A tryptophan on one strand of the target, an HMA domain-containing protein from the grass family (Poaceae), marks the site for this nanobody. Around it lie neighbouring strands, helices and a glycine-rich tail. All structures and binding effects described here were computed, and none was measured in a lab.

Target: MDYRQFYCMTLRMSIDCNGCYQKIRRALLQMQELESHLIDRKHGRVSVWGAFSPQDVAIKIRKRTNRRVEILELREAAGPGGGDEQGAGGGQMPPN

Starting nanobody: EVQLVESGGGLVQAGGSLRLSCVASGIEEIPNNMAWYRQPPGNERDWVATIRIRGTKYADSVKGRFTVSRDNAKNTLYLQMNSLEPEDTATYYCWDRFFDIWGQGTLVTVSS

In silico complex, binder last:
Amino acid sequence: MDYRQFYCMTLRMSIDCNGCYQKIRRALLQMQELESHLIDRKHGRVSVWGAFSPQDVAIKIRKRTNRRVEILELREAAGPGGGDEQGAGGGQMPPN
Amino acid sequence: EVQLVESGGGLVQAGGSLRLSCVASGIEEIPNNMAWYRQPPGNERDWVATIRIRGTKYADSVKGRFTVSRDNAKNTLYLQMNSLEPEDTATYYCWDRFFDIWGQGTLVTVSS
Repeated sequence: MDYRQFYCMTLRMSIDCNGCYQKIRRALLQMQELESHLIDRKHGRVSVWGAFSPQDVAIKIRKRTNRRVEILELREAAGPGGGDEQGAGGGQMPPN
Repeated sequence: EVQLVESGGGLVQAGGSLRLSCVASGIEEIPNNMAWYRQPPGNERDWVATIRIRGTKYADSVKGRFTVSRDNAKNTLYLQMNSLEPEDTATYYCWDRFFDIWGQGTLVTVSS
């Protein structure tokens, strides 16, 4: 199987007001290469998932939000599977 | 700490409906890449549905009967289950891609 490389990337960004949050949120929603995102205001972090160039996305986010962006974490991630999401994670499953 | 808590499970007659909820706590906004899974008694966990920014996907076995939605104001992901069948009996879990965490599950039993 030949799949595009997906990443889960976490950025440090200052998110100290609702206007800042909304600007970041709108910018992320306009970027088609970002299949999903998570904005963690409490810790000043933005996570994105998709098939993208990490440096290009970080630069694009900085340009669209006019805010400093620091890549904190980058991990390779499973892309959308062929008809299901069975690669959903190795996280701890609750006992039945 | 981020936690997912499912609720809304119970006993329902075949043909009936239930609405499951998955409430996310410890974050201000529900993540936009989440999924529902289910584990029938004595069986492996099966994927049910995934919601992403640009749409949802469903397992073939639930298409047309189940609908995923979310309420951002309540940090809640929903699974609306209609036309339930005994084969839908399972513990239902929500899962988040970014934190790679699961909820504790909510039991759905569909009786004949």

Numbering runs sequentially along each chain, without an antibody scheme. Every substitution is in the binder, and each step was made on, and compared with, the best design so far.

Step 1 combined P31T in CDR1 with R97S in CDR3. P31 lay against target L38, while R97 rested on target W49, hydrogen-bonded to the A78 backbone and formed a salt bridge with E85. Computed binding went down. No reliable pose emerged, so neither substitution can be singled out.

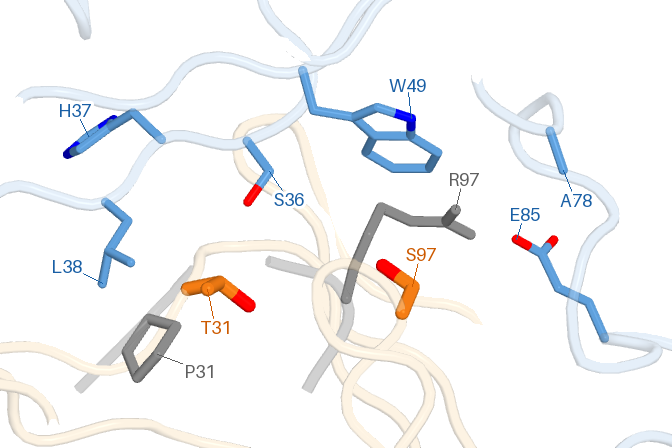
R97S and P31T near target L38, W49, A78 and E85, with old side chains gray, new ones orange and target residues blue. Dashes in these pictures mark polar contacts in a single prediction; the text counts only contacts that most of the models share.

Step 2 was E28R, at a CDR1 glutamate touching target R41. The variant was predicted to bind more weakly. Its pose was also uncertain, but an arginine might be repelled by the target's R41 and K42.

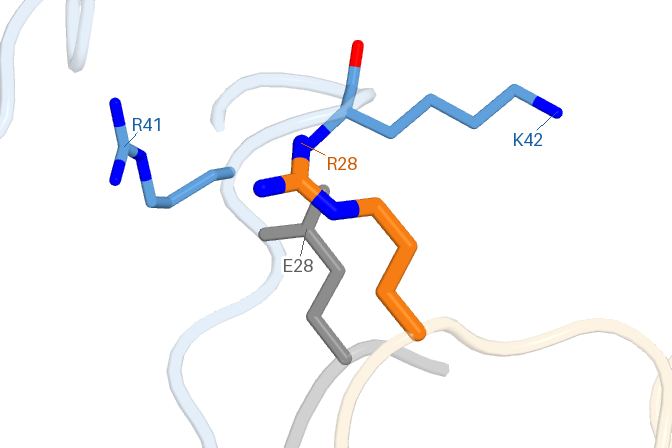
E28R beside target R41 and K42.

Step 3 paired T50S in CDR2 with F99Y in CDR3, where T50 touched target E85 and F99 touched target L38. The result was a large predicted gain, and both were carried forward. S50 hydrogen-bonded to target D84, Y99 stayed on L38, and binder E29 gained contacts with target L38 and I39. The benefit may have been spread across the interface.

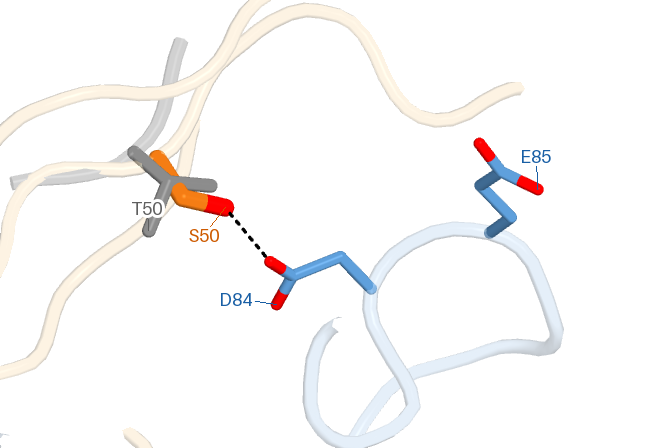
T50S with target D84 and E85.

Step 4 tried S50T, at the serine bonded to target D84. It scored below the best design so far. Threonine only grazed target E85, and binder R52 lost a salt bridge to D84. In this pose, the extra methyl group probably made the hydroxyl harder to place.

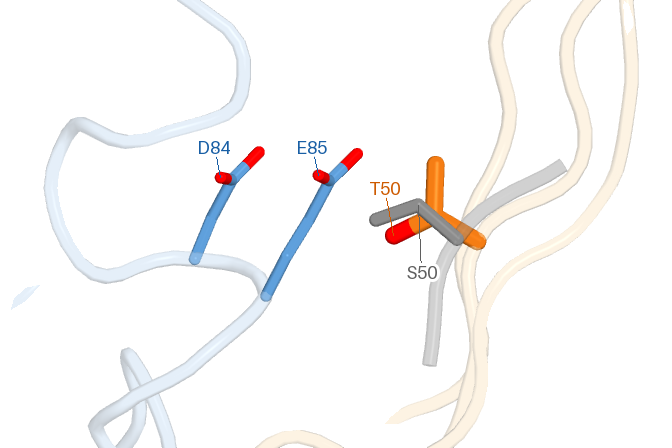
S50T with target D84 and E85.

Step 5 introduced G55R and K57Y in CDR2. G55 had no lasting contact, and K57 only brushed target G81 and D84. The calculation favored the pair, and both were kept. In a shifted pose, R55 formed a salt bridge with target E35, while Y57 hydrogen-bonded to E35 and lay against P80 and G81. Giving that acidic strand residue two partners plausibly helped, though their shares are unknown.

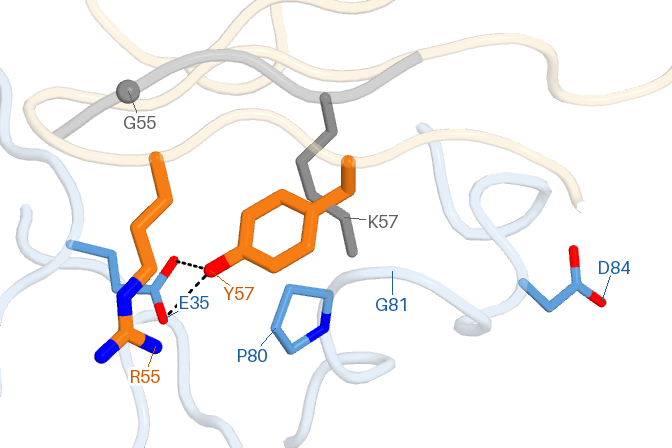
K57Y and G55R with target E35, P80, G81 and D84.

Step 6 made Y99T and D100E in CDR3. Y99 sat on target L38, and D100 skimmed the tail from A88 to G91. This was a predicted loss. Neither new residue held a contact, the pose moved, and binder R55 lost its salt bridge. Threonine may be too short to cover L38, but it was not tested alone.

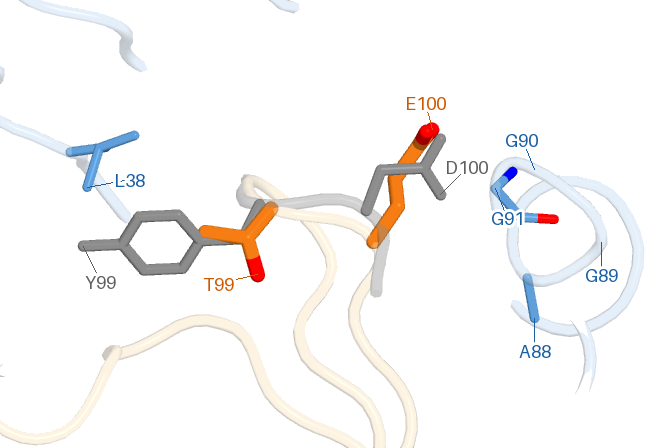
D100E and Y99T with target L38 and A88 to G91.

Step 7 joined W95M to F98Q, also in CDR3. W95 made glancing contact with target E85 and A88, whereas F98 lay across target S36, H37, L38, S47, V48 and W49. The design was predicted to bind more weakly. The binder shifted, with M95 making no regular contact and Q98 just reaching H37 and L38. A flexible, polar side chain is probably a poor replacement for a ring spanning two strands.

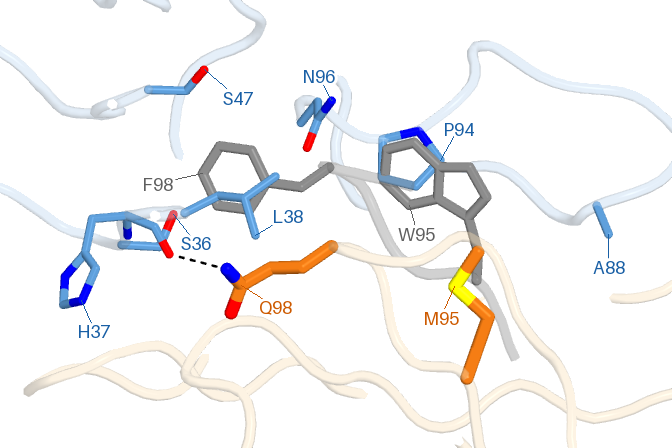
F98Q and W95M with target residues including S36, H37, L38, S47 and A88.

Step 8 was I53P in CDR2. The isoleucine touched target L29, E35 and S36, and its backbone hydrogen-bonded to that of E35. Computed binding fell. The pose changed, leaving proline with only S36. Proline has no backbone NH and a short reach, which could explain losing both the bond and the L29 contact.

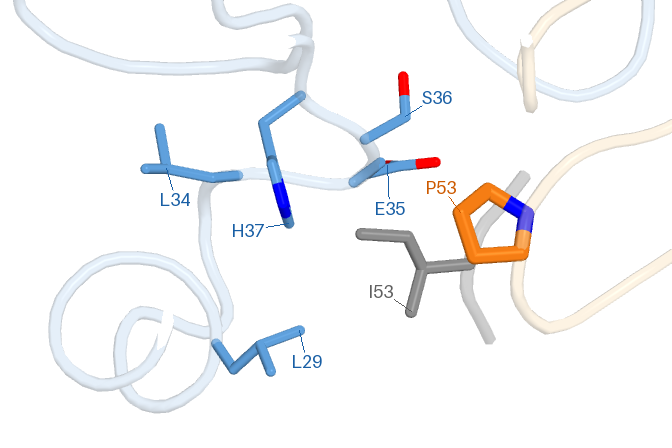
I53P with target L29 and L34 to H37.

In step 9, Y57R came with F98G. Y57 engaged target E35, P80 and G81, and F98 covered the strand patch beside W49. The calculation disfavored the combination. In the altered pose, R57 kept only G81, and G98 hardly met L38 and W49. Removing two rings likely left too much surface uncovered.

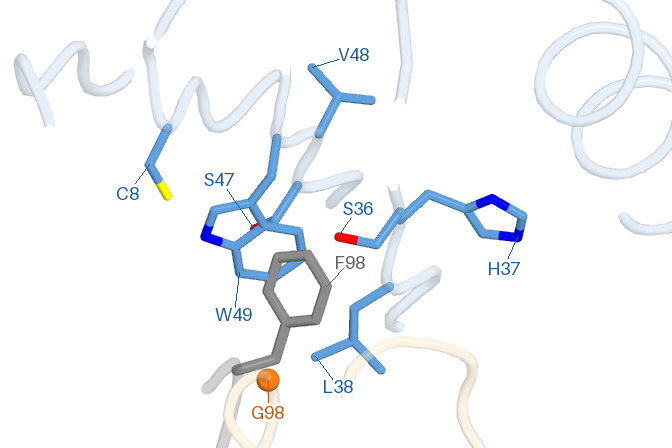
F98G with target C8, S36 to L38 and S47 to W49.

Step 10 made I53R and R54L in CDR2. I53 touched target L29, E35 and S36, while R54 hydrogen-bonded to the backbones of target L29, M31, Q32 and L34 and to the Q32 side chain. The predicted loss was large. The binder moved, and although R53 kept the E35 backbone bond and added bonds to target L28 and L34, L54 merely brushed E35. Leucine's side chain cannot donate hydrogen bonds to that loop, a likely cause, though R53 may have contributed.

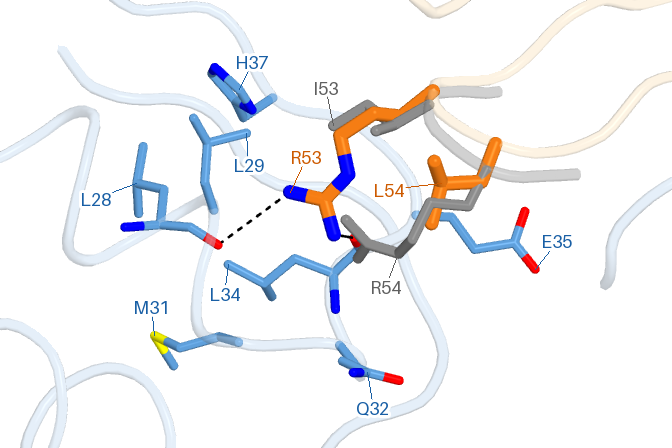
I53R and R54L with target L28, L29, M31, Q32, L34 and E35.

Step 11 tested R97I, at the arginine that rested on target W49 and paired with E85. It scored below the best design so far. Isoleucine still touched W49 and made a backbone hydrogen bond to target R75, but the salt bridge was gone and the pose shifted. Hydrophobic contact alone apparently could not replace arginine's reach and charge.

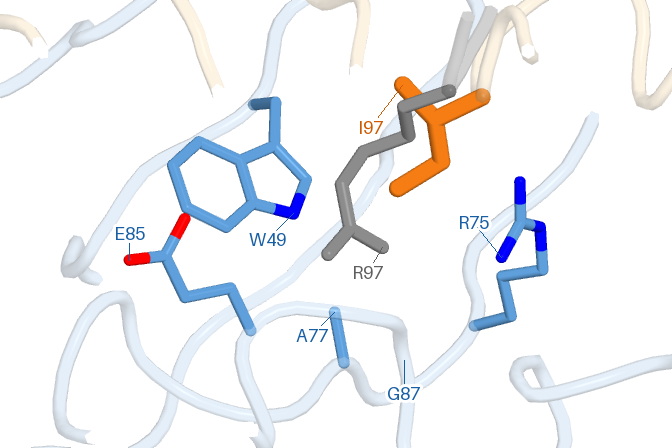
R97I with target W49, R75, A77 and E85.

Step 12 combined Y99K and D100Y, at the tyrosine on target L38 and the aspartate skimming the tail. Computed binding went down. K99 scarcely reached L38, Y100 found no stable partner, and binder R97 and F98 both left target W49 as the pose moved. The pair may have unsettled CDR3 as a whole.

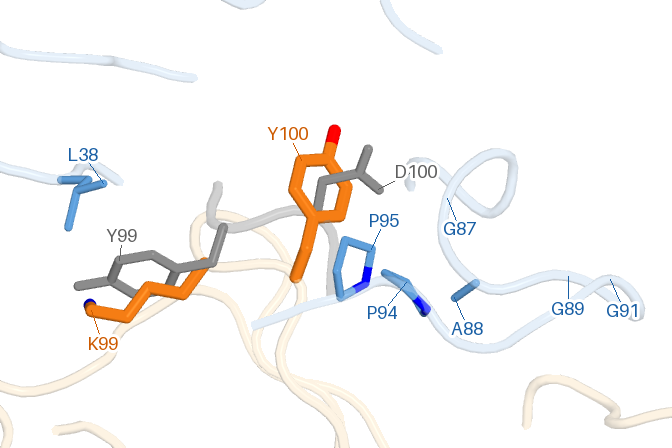
D100Y and Y99K with target L38 and tail residues including A88, G89 and G91.

Step 13 changed only the phenylalanine spanning the target strands, with F98I. This variant was predicted to bind far more weakly. In a displaced pose, isoleucine retained only target L38. Since it is hydrophobic too, the patch seems to need the breadth of a flat ring, consistent with the glutamine and glycine variants.

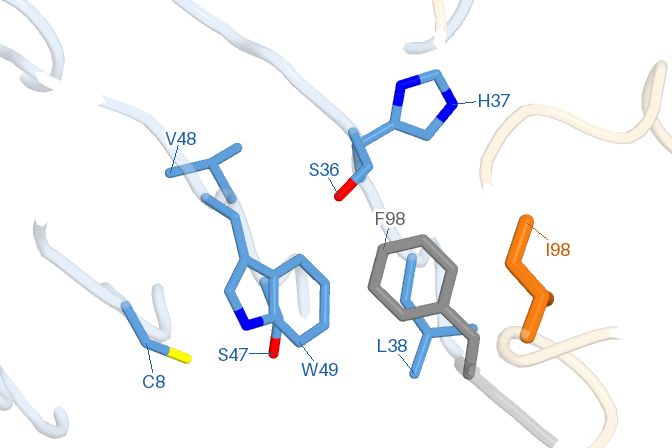
F98I with target C8, S36 to L38 and S47 to W49.

Step 14 was E29M in CDR1. The glutamate hydrogen-bonded to target Y21 and lay against Y21, L38 and I39. Computed binding dropped sharply. Methionine kept just a faint contact with Y21, suggesting that the carboxylate's hydrogen bond had held the side chain in place.

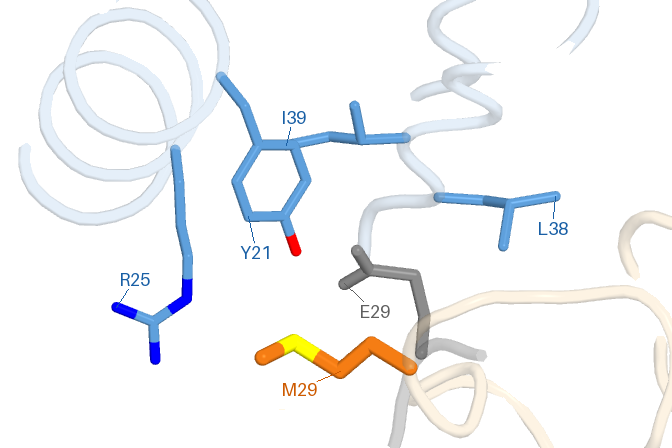
E29M with target Y21, R25, L38 and I39.

Step 15 tried D100I, where the aspartate lightly touched target A88 to G91. The calculation disfavored it. I100 had no persistent contact, and binder F98 lost target W49. The aspartate's own contacts explain little, so it may instead help shape CDR3.

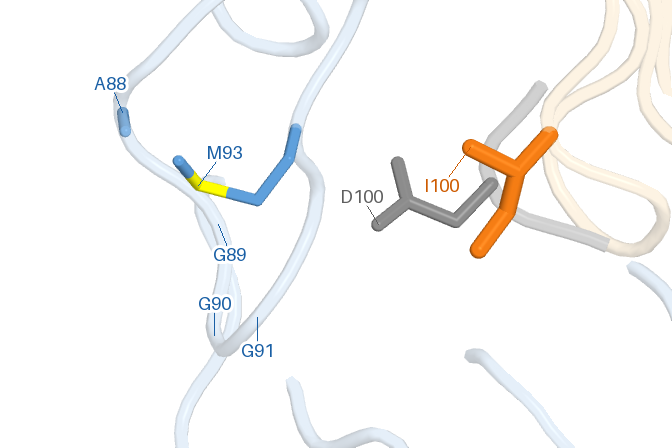
D100I with target A88 to G91 and M93.

Step 16 was R52L in CDR2. The arginine lay on target E35 and W49 and formed a salt bridge with E85. The variant was predicted to bind more tightly and became the best design so far. With a shift in pose, leucine kept E35 and W49 and gave up the salt bridge. A compact nonpolar group may suit the space beside the tryptophan, and a charge pair with a flexible tail may be worth little here.

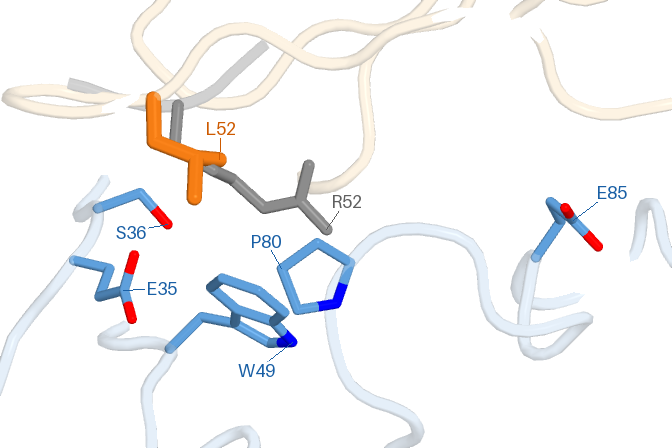
R52L with target E35, S36, W49, P80 and E85.

Step 17 paired I53A with Y57T. I53 still touched target L29, E35 and S36, and Y57 engaged E35 and P80. The outcome was a predicted loss. Alanine preserved the backbone bond to E35 but none of the packing, and threonine barely reached P80. Side-chain bulk probably matters at one or both positions.

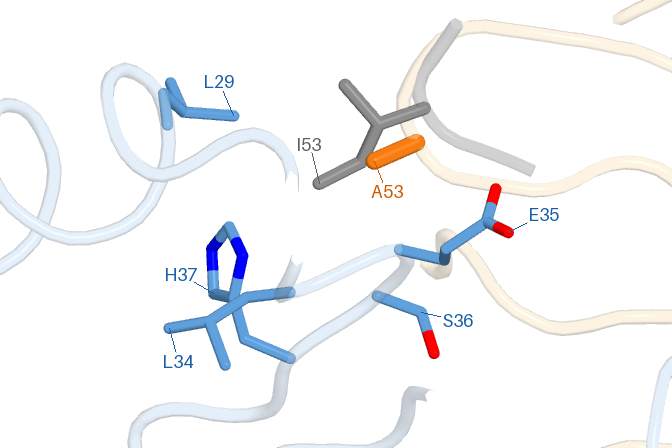
I53A with target L29 and L34 to H37.

Step 18 revisited S50T, with the serine now only grazing target G81. Computed binding went up, and the threonine was kept. It rested on target P80 and hydrogen-bonded to its backbone, although binder Y57 lost its bond to E35. The contrast with step 4 suggests that the intervening pose changes had given threonine a surface it could use.

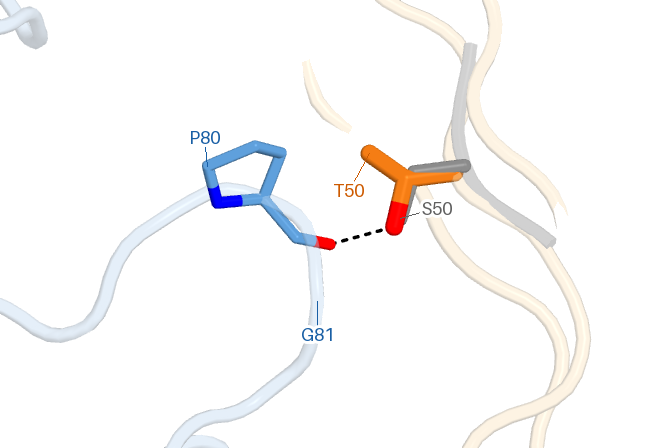
S50T with target P80 and G81.

Step 19 made L52F and Y99F, where L52 touched target E35 and W49 and Y99 touched target L38. The pair scored far below the best design so far. F52 added target P80 and F99 stayed on L38, but binder R97 lost its bond to target A78 and F98 lost target V48. The larger ring at 52 may have crowded CDR3, or the hydroxyl at 99 may have mattered.

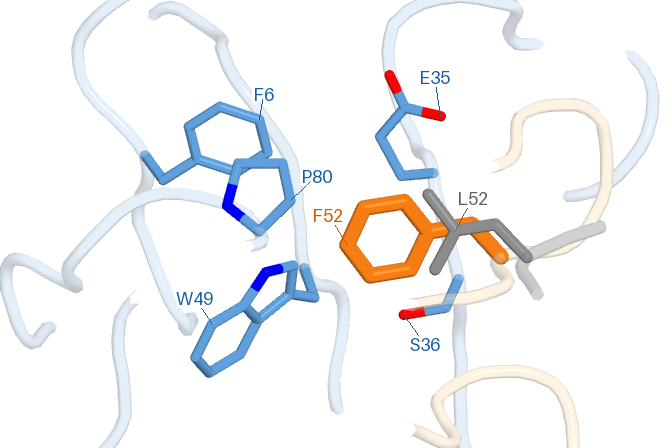
L52F with target F6, E35, S36, W49 and P80.

The overall best design came from step 18. It differed from the start by R52L, G55R, K57Y and F99Y, with position 50 back at threonine. It was predicted to bind far more tightly than the starting nanobody, with a confidently modelled interface.

Final nanobody: EVQLVESGGGLVQAGGSLRLSCVASGIEEIPNNMAWYRQPPGNERDWVATILIRRTYYADSVKGRFTVSRDNAKNTLYLQMNSLEPEDTATYYCWDRFYDIWGQGTLVTVSS

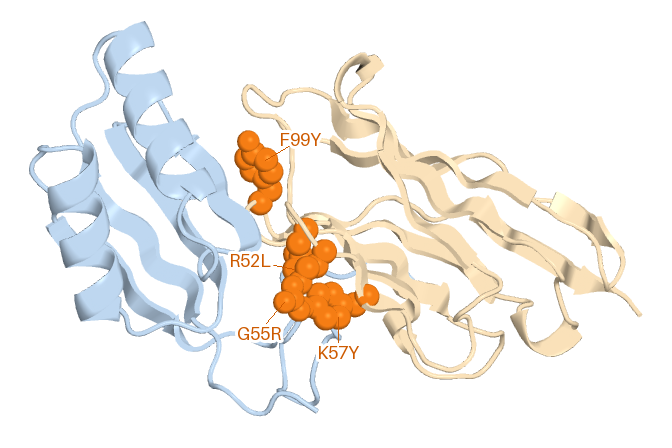
The final complex, with the target pale blue, the binder pale orange and side chains that differ from the start as orange spheres.

For this target, the predictions favored a flat aromatic ring at binder position 98, covering the strands from target S36 to L38 and S47 to W49. Beside W49, they favored arginine at 97 and a compact hydrophobic leucine at 52. Glutamate suited position 29, against target Y21, and position 28, near the basic R41 and K42. Isoleucine at 53 supplied both packing and a backbone bond to target E35.

On evidence from paired substitutions, they also favored arginine at 54 for the target loop around Q32, arginine at 55 for E35, and tyrosines at 57 and 99 for P80 and L38. Position 50 took a small hydroxyl side chain, with the choice depending on the pose, and aspartate remained preferred at 100. The calculations argued against removing the ring at 98, putting proline at 53, reversing the charge at 28, or trading the polar side chains at 29, 97 and 100 for hydrophobic ones.